The site on the AlpA family phage regulatory protein from Mesorhizobium posed a mixed chemical problem. Its helices and loops presented aromatic rings and methionines among polar side chains and exposed backbone, so an antibody Fv had to cover greasy surface without stranding hydrogen-bonding groups. Every structure and binding outcome here was computed, and none was measured.

Target: MAKVYGAMTNATISVPRCKYVVEEFALDIMGWTASQLRYAQDYNGFPLPVRGMSVLVLETDDIARWARSRQYQVVRHTIGGT

Starting Fv: VH: QVQLQQPGAELVKPGASVRLSCKASGYNFNIGYMYWVRQRPGQGLQSIGGINLDYDKKNFNERFKTKATLTVDKSSSIAYLQLNSLTSEDSAVYYCTRNIMLEPNLQLYYWGQGTLVTVSA VL: DIQMTQTTSSLSASLGDRVTISCRASQDIDGFLNWYQQKPDGTVKLLIYYANNLYSGVSSRFSGSGSGTDYSLTIKNLEQEDIATYFCQQLFTPPVTFGGGTKLEIK

Co-folded model of the target and the binder:
């Protein structure tokens, strides 16, 4: 899968089942650079950090919802499992 | 078959306002970024401003902050550009465009046919 | 707003030539740059997106390069249909902004 922000038919991402991830972890989920994440937030409605948190975090349900609306295939997984 | 439909022309008097429409079809209007561009005769492309439709967040080129107003009607898939206090310097073709660098599974590059605005006494 | 500069406003070349059009951003835009062709009839086409990606249906005679603040569009094997004005555009930070354009004429 191309990790560059661009058109891909049926791209698949794996989103953790936990409630939050730090914003930086979205780069790993999506395969993006920091600039590509900012572009997606500015232009393509990618989730913004949850307000009022002391650390920049995203809700994983928001990431999954966003991805499905852009026709990604979304798989949910448990962190720390084998 | 994505389309951005604009009226062909508008004739307006100096000092008046005009509201230009851009009707979208063939894609999900309620997401992504849409923006407006003008081109005066013999001149280059000037970005006016745009809207992030996911967050209803607007951005204007500094020179248009007081000249232009952006609104949308999501239920009808129409974007509007209102231009205030028109002068002859505002005579131009005005384009709406949805032209974002690739969405992962959707490539959206669309440019309206343009509306010729003529400001004449 | 990020300023985009195309210092060459007009350029003349022969059929079959290779030309390069330059574009400079007022700050690092990390490759968030598109190239457009505007034909004399006013029609605007996307050629290159994200600095160096060829848009679907666009001839492979067009290519983009560059990084940081400096970007280029290259057209090889010039054809009559390449008579147009070429614009760069940054999409790094809203609002999007365009260069002043480079008019290409063929002798």
């Amino acid at each position: 899968m191309a990790k560059v922000y661009g058109a891909m038919t049926n791209a698949t991402i794996s989103v953790p089942r936990c409630k939050y991830v730090v914003e930086e972890f979205a780069l790993d989920i999506m395969g993006w650079t920091a600039s590509q994440l900012r572009y997606a937030q500015d232009y393509n409605g990618f989730p913004l950090p949850v307000r009022g948190m002391s650390v920049l975090v995203l809700e994983t349900d928001d990431i999954a919802r966003w991805a499905r609306s852009r026709q990604y295939q979304v798989v949910r997984h448990t962190i720390g499992g084998t | 078959q994505v389309q951005l439909q604009q009226p062909g022309a508008e004739l307006v008097k100096p000092g008046a306002s005009v509201r230009l429409s851009c009707k979208a079809s063939g894609y999900n209007f309620n997401i992504g970024y849409m923006y407006w561009v003008r081109q005066r005769p013999g001149q280059g492309l000037q970005s006016i401003g745009g809207i992030n439709l996911d967050y209803d967040k607007k951005n204007f080129n500094e020179r248009f902050k007081t000249k232009a107003t952006l609104t949308v009607d999501k239920s009808s898939s129409i974007a509007y550009l209102q231009l205030n206090s028109l002068t002859s310097e505002d005579s131009a073709v005005y384009y709406c465009t949805r032209n974002i660098m690739l969405e992962p599974n959707l490539q959206l590059y669309y440019w309206g046919q343009g509306t010729l605005v003529t400001v004449s006494a | 707003d990020i300023q985009m500069t195309q210092t060459t406003s007009s350029l003349s070349a022969s059929l079959g030539d290779r030309v390069t059009i330059s574009c400079r951003a007022s700050q690092d835009i990390d490759g968030f740059l598109n190239w457009y062709q505007q034909k004399p009839d006013g029609t605007v086409k996307l050629l290159i997106y994200y600095a160096n990606n060829l848009y679907s249906g666009v001839s492979s005679r067009f290519s983009g390069s560059g990084s940081g603040t400096d970007y280029s569009l290259t057209i090889k094997n010039l054809e009559q249909e390449d008579i147009a004005t070429y614009f760069c555009q940054q999409l790094f930070t809203p609002p999007v902004t365009f260069g002043g354009g480079t008019k290409l004429e063929i002798k």

Numbering ran sequentially along each chain. Antibody residues are marked HC (heavy chain) or LC (light chain), and unmarked ones belong to the target. Each mutant was built from and compared with the template, the best design up to that point.

HC glycine 32 to leucine, HC isoleucine 100 to methionine and LC leucine 91 to valine gave a mutant predicted to bind far worse. It could not be placed reliably on the target. All these positions had lain near Tyr43, which hydrogen-bonded to the LC Leu91 backbone, so crowding there was a possible cause.

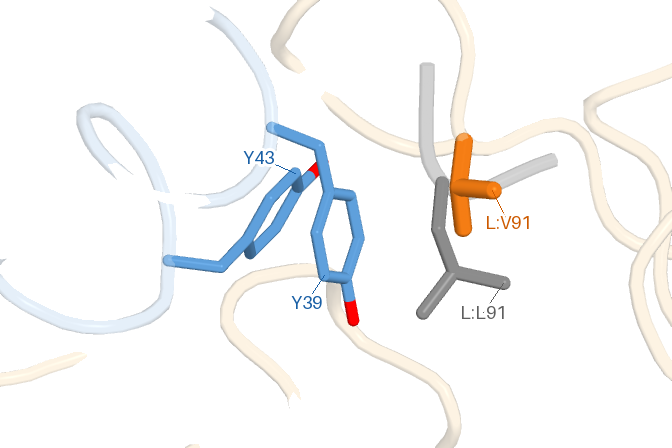
LC leucine 91 to valine, overlaid on the earlier pose near Tyr39 and Tyr43, with the old side chain gray, the new orange and the target blue. Here and below, any dashes link polar atoms that lie close in one sampled model; the text follows the consensus of the predictions, so the two can differ.

The predicted effect of HC tyrosine 55 to tryptophan, HC leucine 102 to phenylalanine and LC phenylalanine 92 to arginine was negative. HC Trp55 covered the Gly45–Leu48 loop but lost the tyrosine's hydrogen bonds to its backbone, while HC Phe102 met Asn44. LC Arg92 sat near Arg38, suggesting charge repulsion.

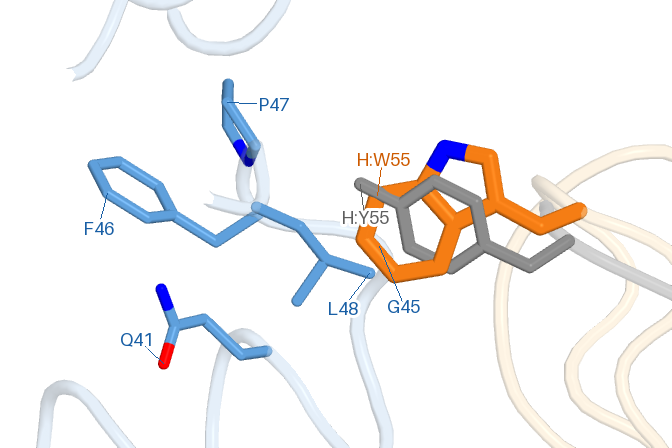
HC tyrosine 55 to tryptophan beside Gly45, Phe46, Pro47 and Leu48.

With HC glutamate 103 to arginine, HC glutamine 107 to glutamate and LC phenylalanine 92 to tyrosine, the Fv was predicted to bind better and became the template. The pose shifted. Where the glutamate had only grazed the target, HC Arg103 in CDR-H3 hydrogen-bonded to the Arg70 and Gln71 backbone and lay against Tyr72. LC Tyr92 rested on Arg38, and HC Glu107 found no lasting partner.

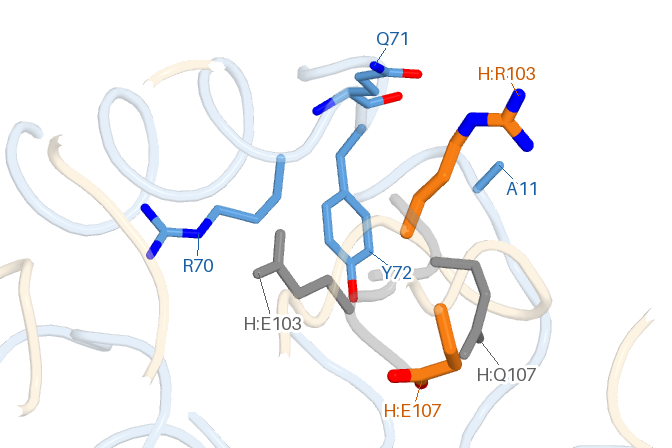
HC glutamate 103 to arginine and glutamine 107 to glutamate near Arg70, Gln71 and Tyr72, with the old binder overlaid on the new pose.

HC leucine 106 to glycine, LC aspartate 30 to serine and LC tyrosine 92 to glutamate had a strongly negative predicted effect. LC Ser30 kept the hydrogen bond to Ser35, and LC Glu92 even formed a salt bridge with Arg38. However, HC Arg103 lost its backbone bond to Arg70, perhaps because glycine loosened CDR-H3.

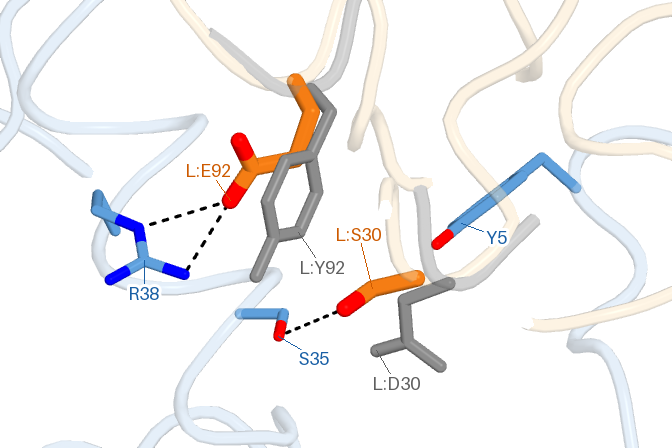
LC tyrosine 92 to glutamate and aspartate 30 to serine near Ser35 and Arg38.

A mutant carrying HC asparagine 105 to threonine, LC phenylalanine 32 to arginine and LC leucine 54 to isoleucine was predicted to bind worse. The CDR-L1 phenylalanine had spanned Ser35, Gln36 and Tyr39, whereas arginine kept only Tyr39, suggesting that a ring fitted this helix better. The other replacements made little or no contact.

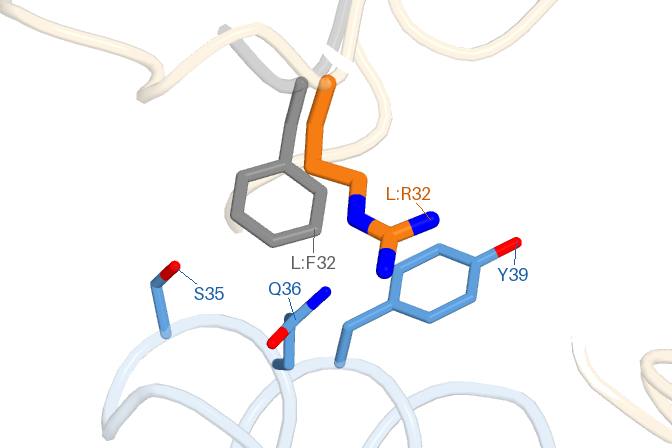
LC phenylalanine 32 to arginine beside Ser35, Gln36 and Tyr39.

For LC phenylalanine 32 to histidine alone, the predicted effect was positive, and this became the template. The imidazole covered the same helical patch and added hydrogen bonds to the side chain and backbone of Ser35. A flat ring with polar nitrogens appeared to suit this partly polar surface.

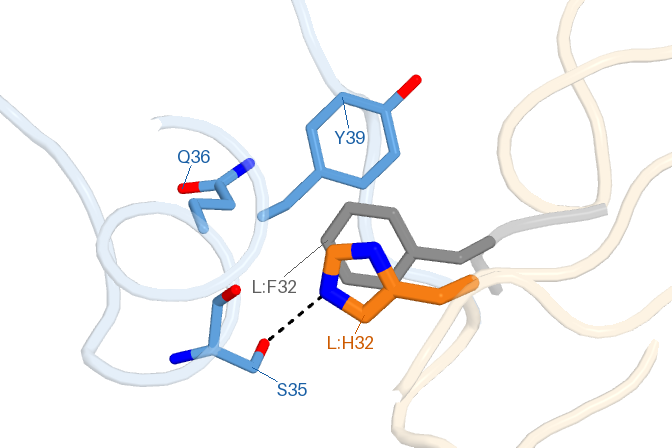
LC phenylalanine 32 to histidine beside Ser35, Gln36 and Tyr39.

HC tyrosine 55 to asparagine, HC leucine 102 to phenylalanine and HC tyrosine 109 to phenylalanine were together predicted to bind better, and all were carried forward. In a shifted pose, HC Phe102 settled against Met8 and Arg70, its backbone bonding to Tyr72, where leucine had made only glancing contact. HC Asn55 gave up the tyrosine's loop hydrogen bonds, and HC Phe109 had no steady partner. The CDR-H3 ring plausibly helped, although it had also appeared in a poorer mutant.

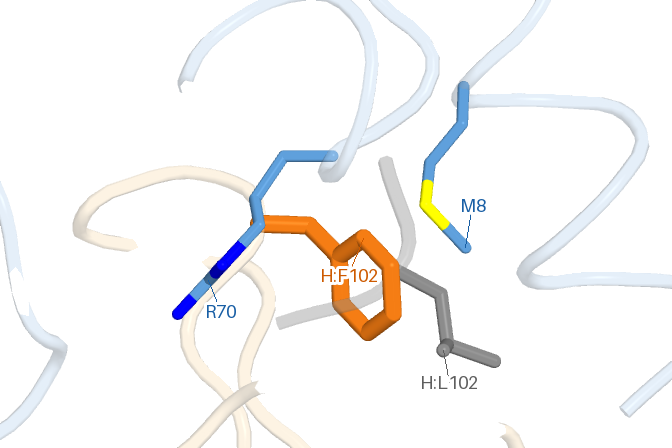
HC leucine 102 to phenylalanine near Met8 and Arg70, with the old binder overlaid on the new pose.

LC threonine 93 to phenylalanine left predicted binding about the same, so the template stayed. The backbone hydrogen bond from this position to Tyr43 disappeared and the ring only brushed that residue, suggesting the bond was dispensable.

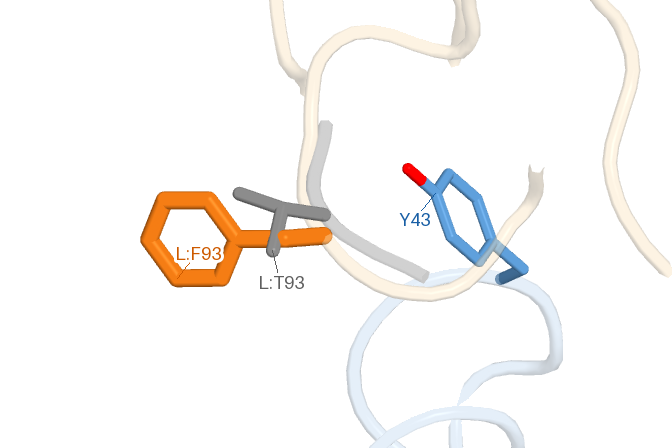
LC threonine 93 to phenylalanine beside Tyr43.

Combining HC tyrosine 27 to serine, HC isoleucine 100 to glutamate and HC glutamate 107 to tryptophan gave a large negative predicted effect. Serine abandoned Met1 and Gln71, and tryptophan touched Tyr39 without the hydrogen bond that HC Glu107 had by then acquired. HC Glu100 put charge in a hydrophobic residue's place, and HC Asn52 lost bonds to the Asp42 and Asn44 backbone.

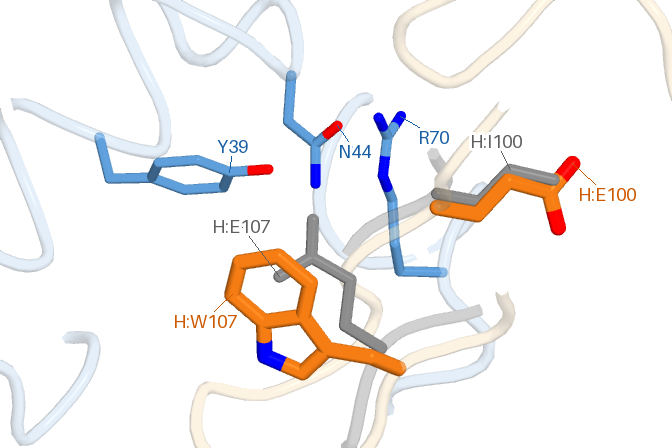
HC glutamate 107 to tryptophan and isoleucine 100 to glutamate near Tyr39, Asn44 and Arg70.

After HC tyrosine 33 to tryptophan, HC proline 104 to threonine and LC threonine 93 to methionine, the Fv was predicted to bind much worse. The replacements at HC 33 and LC 93 retained their Tyr43 contacts, but HC Thr104 left the proline's seat against Trp32 and Gln36, and the pose moved. Proline's rigidity may have mattered too.

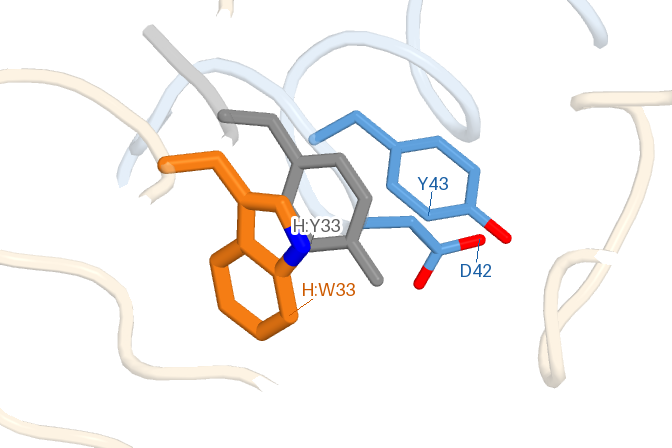
HC tyrosine 33 to tryptophan beside Asp42 and Tyr43.

HC glutamate 107 to isoleucine had an essentially neutral predicted effect and was not kept. The hydrogen bond and contact with Tyr39 vanished, while HC Leu108 reached Tyr5 and HC Asn52 changed backbone partners. The carboxylate seemed optional.

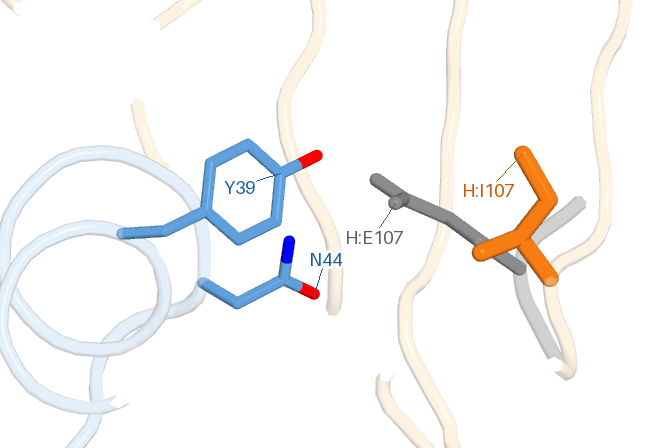
HC glutamate 107 to isoleucine near Tyr39 and Asn44.

The mutant with HC arginine 103 to asparagine, HC leucine 106 to aspartate and LC histidine 32 to phenylalanine was predicted to bind far worse. The arginine had bonded to the Met8 and Arg70 backbone while lying along Met8, Ala11 and Tyr72, and the shorter asparagine lost all of this. Aspartate withdrew from hydrophobic Val4 and Met8, phenylalanine forfeited the Ser35 hydrogen bonds, and the pose shifted.

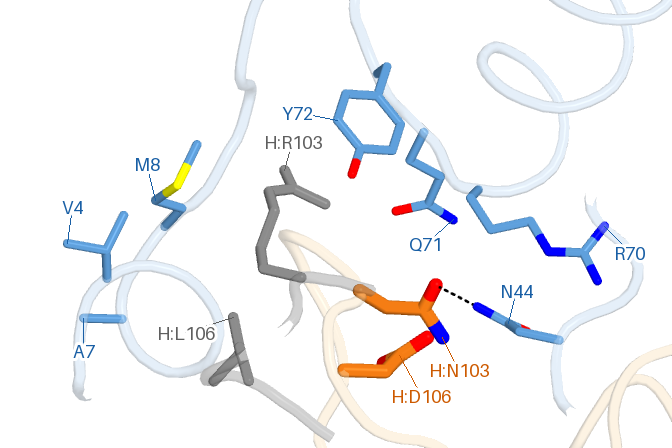
HC arginine 103 to asparagine and leucine 106 to aspartate near Val4, Met8, Arg70 and Tyr72.

HC tyrosine 33 to phenylalanine, HC aspartate 54 to glutamate and HC isoleucine 100 to leucine produced a sharply negative predicted effect. Their own contacts explained little, since the ring still met Tyr43 and the acid still paired with Arg70. HC Asn52, though, lost its bonds to the Asn44 and Gly45 backbone, hinting that small shape changes disturbed the fit nearby.

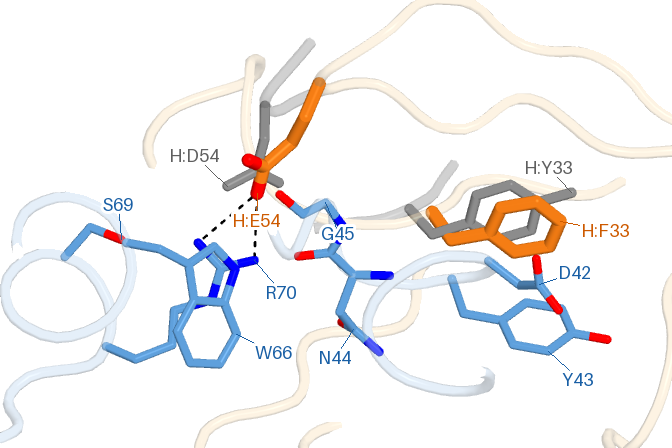
HC aspartate 54 to glutamate and tyrosine 33 to phenylalanine near Tyr43, Gly45 and Arg70.

With HC aspartate 54 to glutamate, HC arginine 103 to tyrosine and LC tyrosine 50 to leucine, predicted binding was much worse. No dependable pose emerged. The original residues had engaged Arg70, the Met8–Tyr72 surface and Gln36, respectively, and the loss could not be pinned on any one.

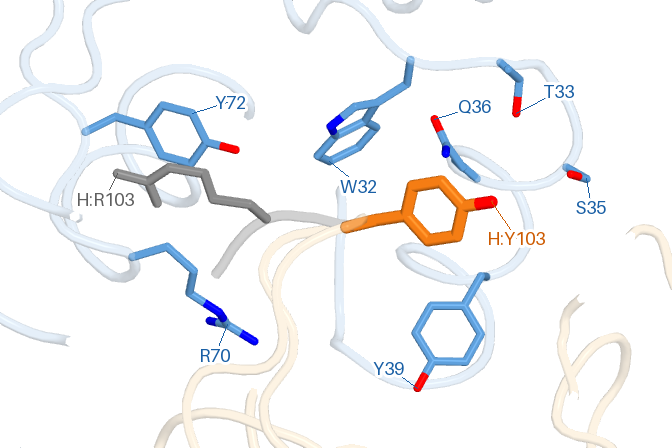
HC arginine 103 to tyrosine, overlaid on the earlier pose, with Trp32, Gln36, Tyr39, Arg70 and Tyr72.

On its own, HC asparagine 52 to tyrosine was predicted to bind worse. The CDR-H2 asparagine had hydrogen-bonded to the backbone of Asp42, Asn44 and Gly45. Tyrosine added contact with Asp42 but kept only the bond to that residue, so a compact amide seemed the better match for this turn.

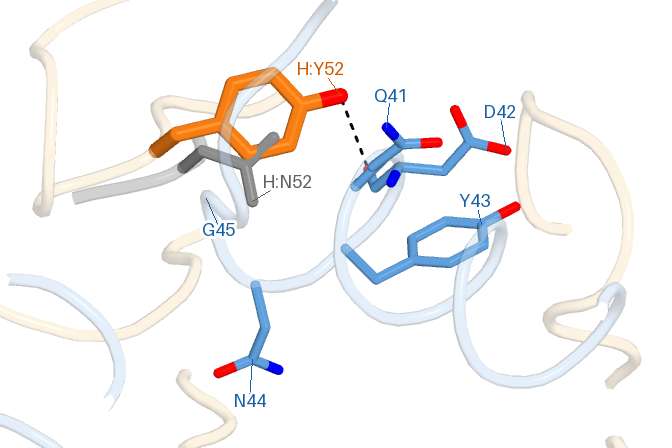
HC asparagine 52 to tyrosine beside Asp42, Tyr43, Asn44 and Gly45.

The predicted effect of HC tyrosine 27 to phenylalanine, HC isoleucine 31 to tryptophan and HC arginine 103 to tyrosine was strongly negative. HC Phe27 traded Met1 and Gln71 for Tyr5, and HC Trp31 stayed against Arg70. HC Tyr103 reached Ala11 and Tyr72 but lacked arginine's hydrogen bonds to the target backbone, and HC Asn52 again let go of Asn44 and Gly45.

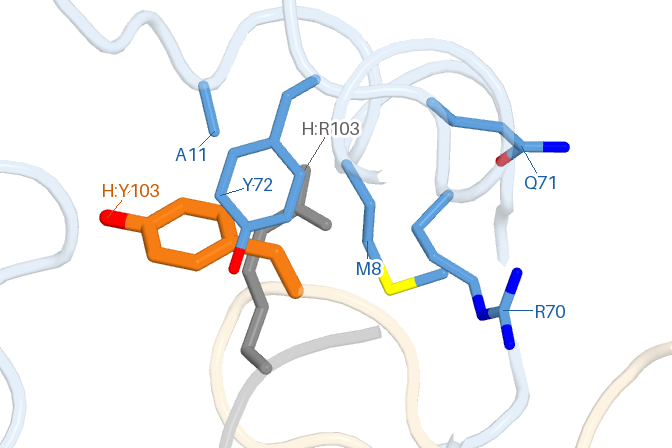
HC arginine 103 to tyrosine near Met8, Ala11, Arg70 and Tyr72.

HC leucine 106 to phenylalanine was predicted to bind about as well as the template, which was retained. Both side chains lay against Val4 and Met8, a patch that apparently accepted either hydrophobic shape.

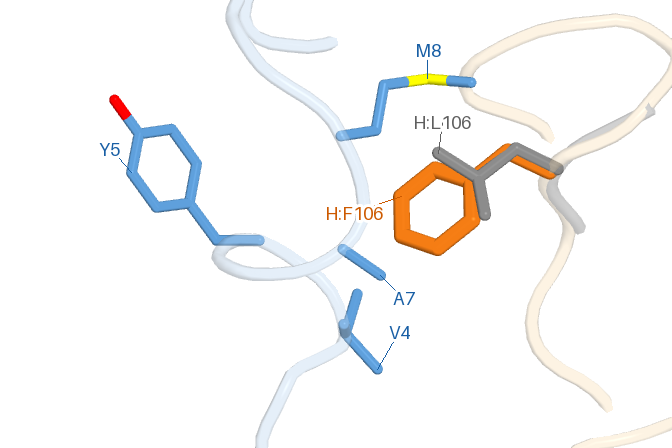
HC leucine 106 to phenylalanine beside Val4 and Met8.

HC tyrosine 27 to tryptophan, LC tyrosine 50 to phenylalanine and LC threonine 93 to valine made no appreciable predicted difference and were not adopted. Tryptophan merely skimmed the target's N-terminus and Gln71, phenylalanine exchanged the Gln36 hydrogen bond for contact with Tyr39, and valine kept the backbone bond to Tyr43. Neither tyrosine's hydroxyl appeared essential.

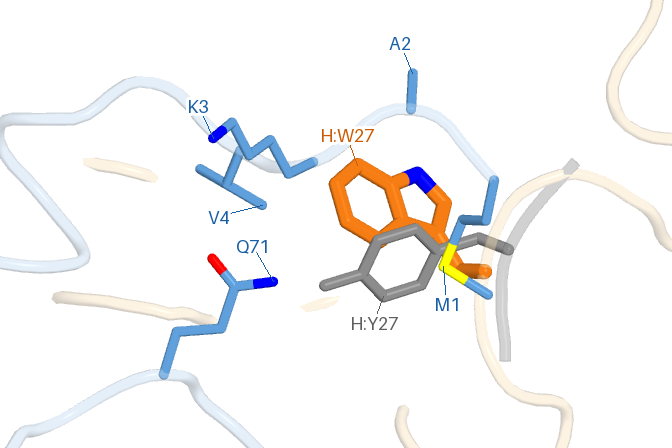
HC tyrosine 27 to tryptophan near Met1, Val4 and Gln71.

The best design overall carried HC Asn55, Phe102, Arg103, Glu107 and Phe109 with LC His32 and Tyr92. It had a confidently modelled interface and was predicted to bind far better than the starting Fv.

Final Fv: VH: QVQLQQPGAELVKPGASVRLSCKASGYNFNIGYMYWVRQRPGQGLQSIGGINLDNDKKNFNERFKTKATLTVDKSSSIAYLQLNSLTSEDSAVYYCTRNIMFRPNLELFYWGQGTLVTVSA VL: DIQMTQTTSSLSASLGDRVTISCRASQDIDGHLNWYQQKPDGTVKLLIYYANNLYSGVSSRFSGSGSGTDYSLTIKNLEQEDIATYFCQQLYTPPVTFGGGTKLEIK

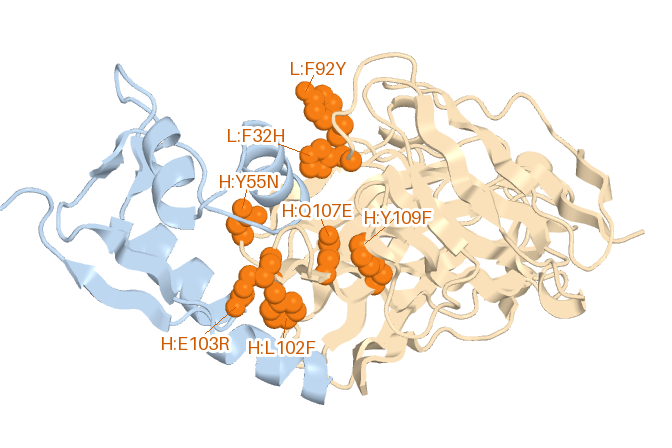
The final complex, with the target pale blue, the binder pale orange and side chains differing from the start as orange spheres.

The predictions favored a CDR-H3 combining hydrophobic contact with hydrogen bonds to the target backbone. HC Met101 lay among Trp32, Tyr39 and Trp66, HC Phe102 and Arg103 engaged Met8, Arg70 and Tyr72, HC Pro104 met Trp32, and leucine or phenylalanine at HC 106 covered Val4 and Met8. Around Tyr43 they favored HC Tyr33 and a small amide at HC 52, with HC Asp54 pairing with Arg70. The Ser35 helix preferred a polar ring at LC 32. Only the preferences at HC 52 and LC 32 were established by single replacements, while HC 107 and LC 93 proved tolerant.

The predictions argued against a bulky ring at HC 52 and, more tentatively, against arginine at LC 32 or 92 and glycine or aspartate at HC 106. Every mutant that replaced HC Tyr33, Asp54, Ile100 or Arg103 was predicted to bind far worse, though always alongside other changes, so these were best left in place.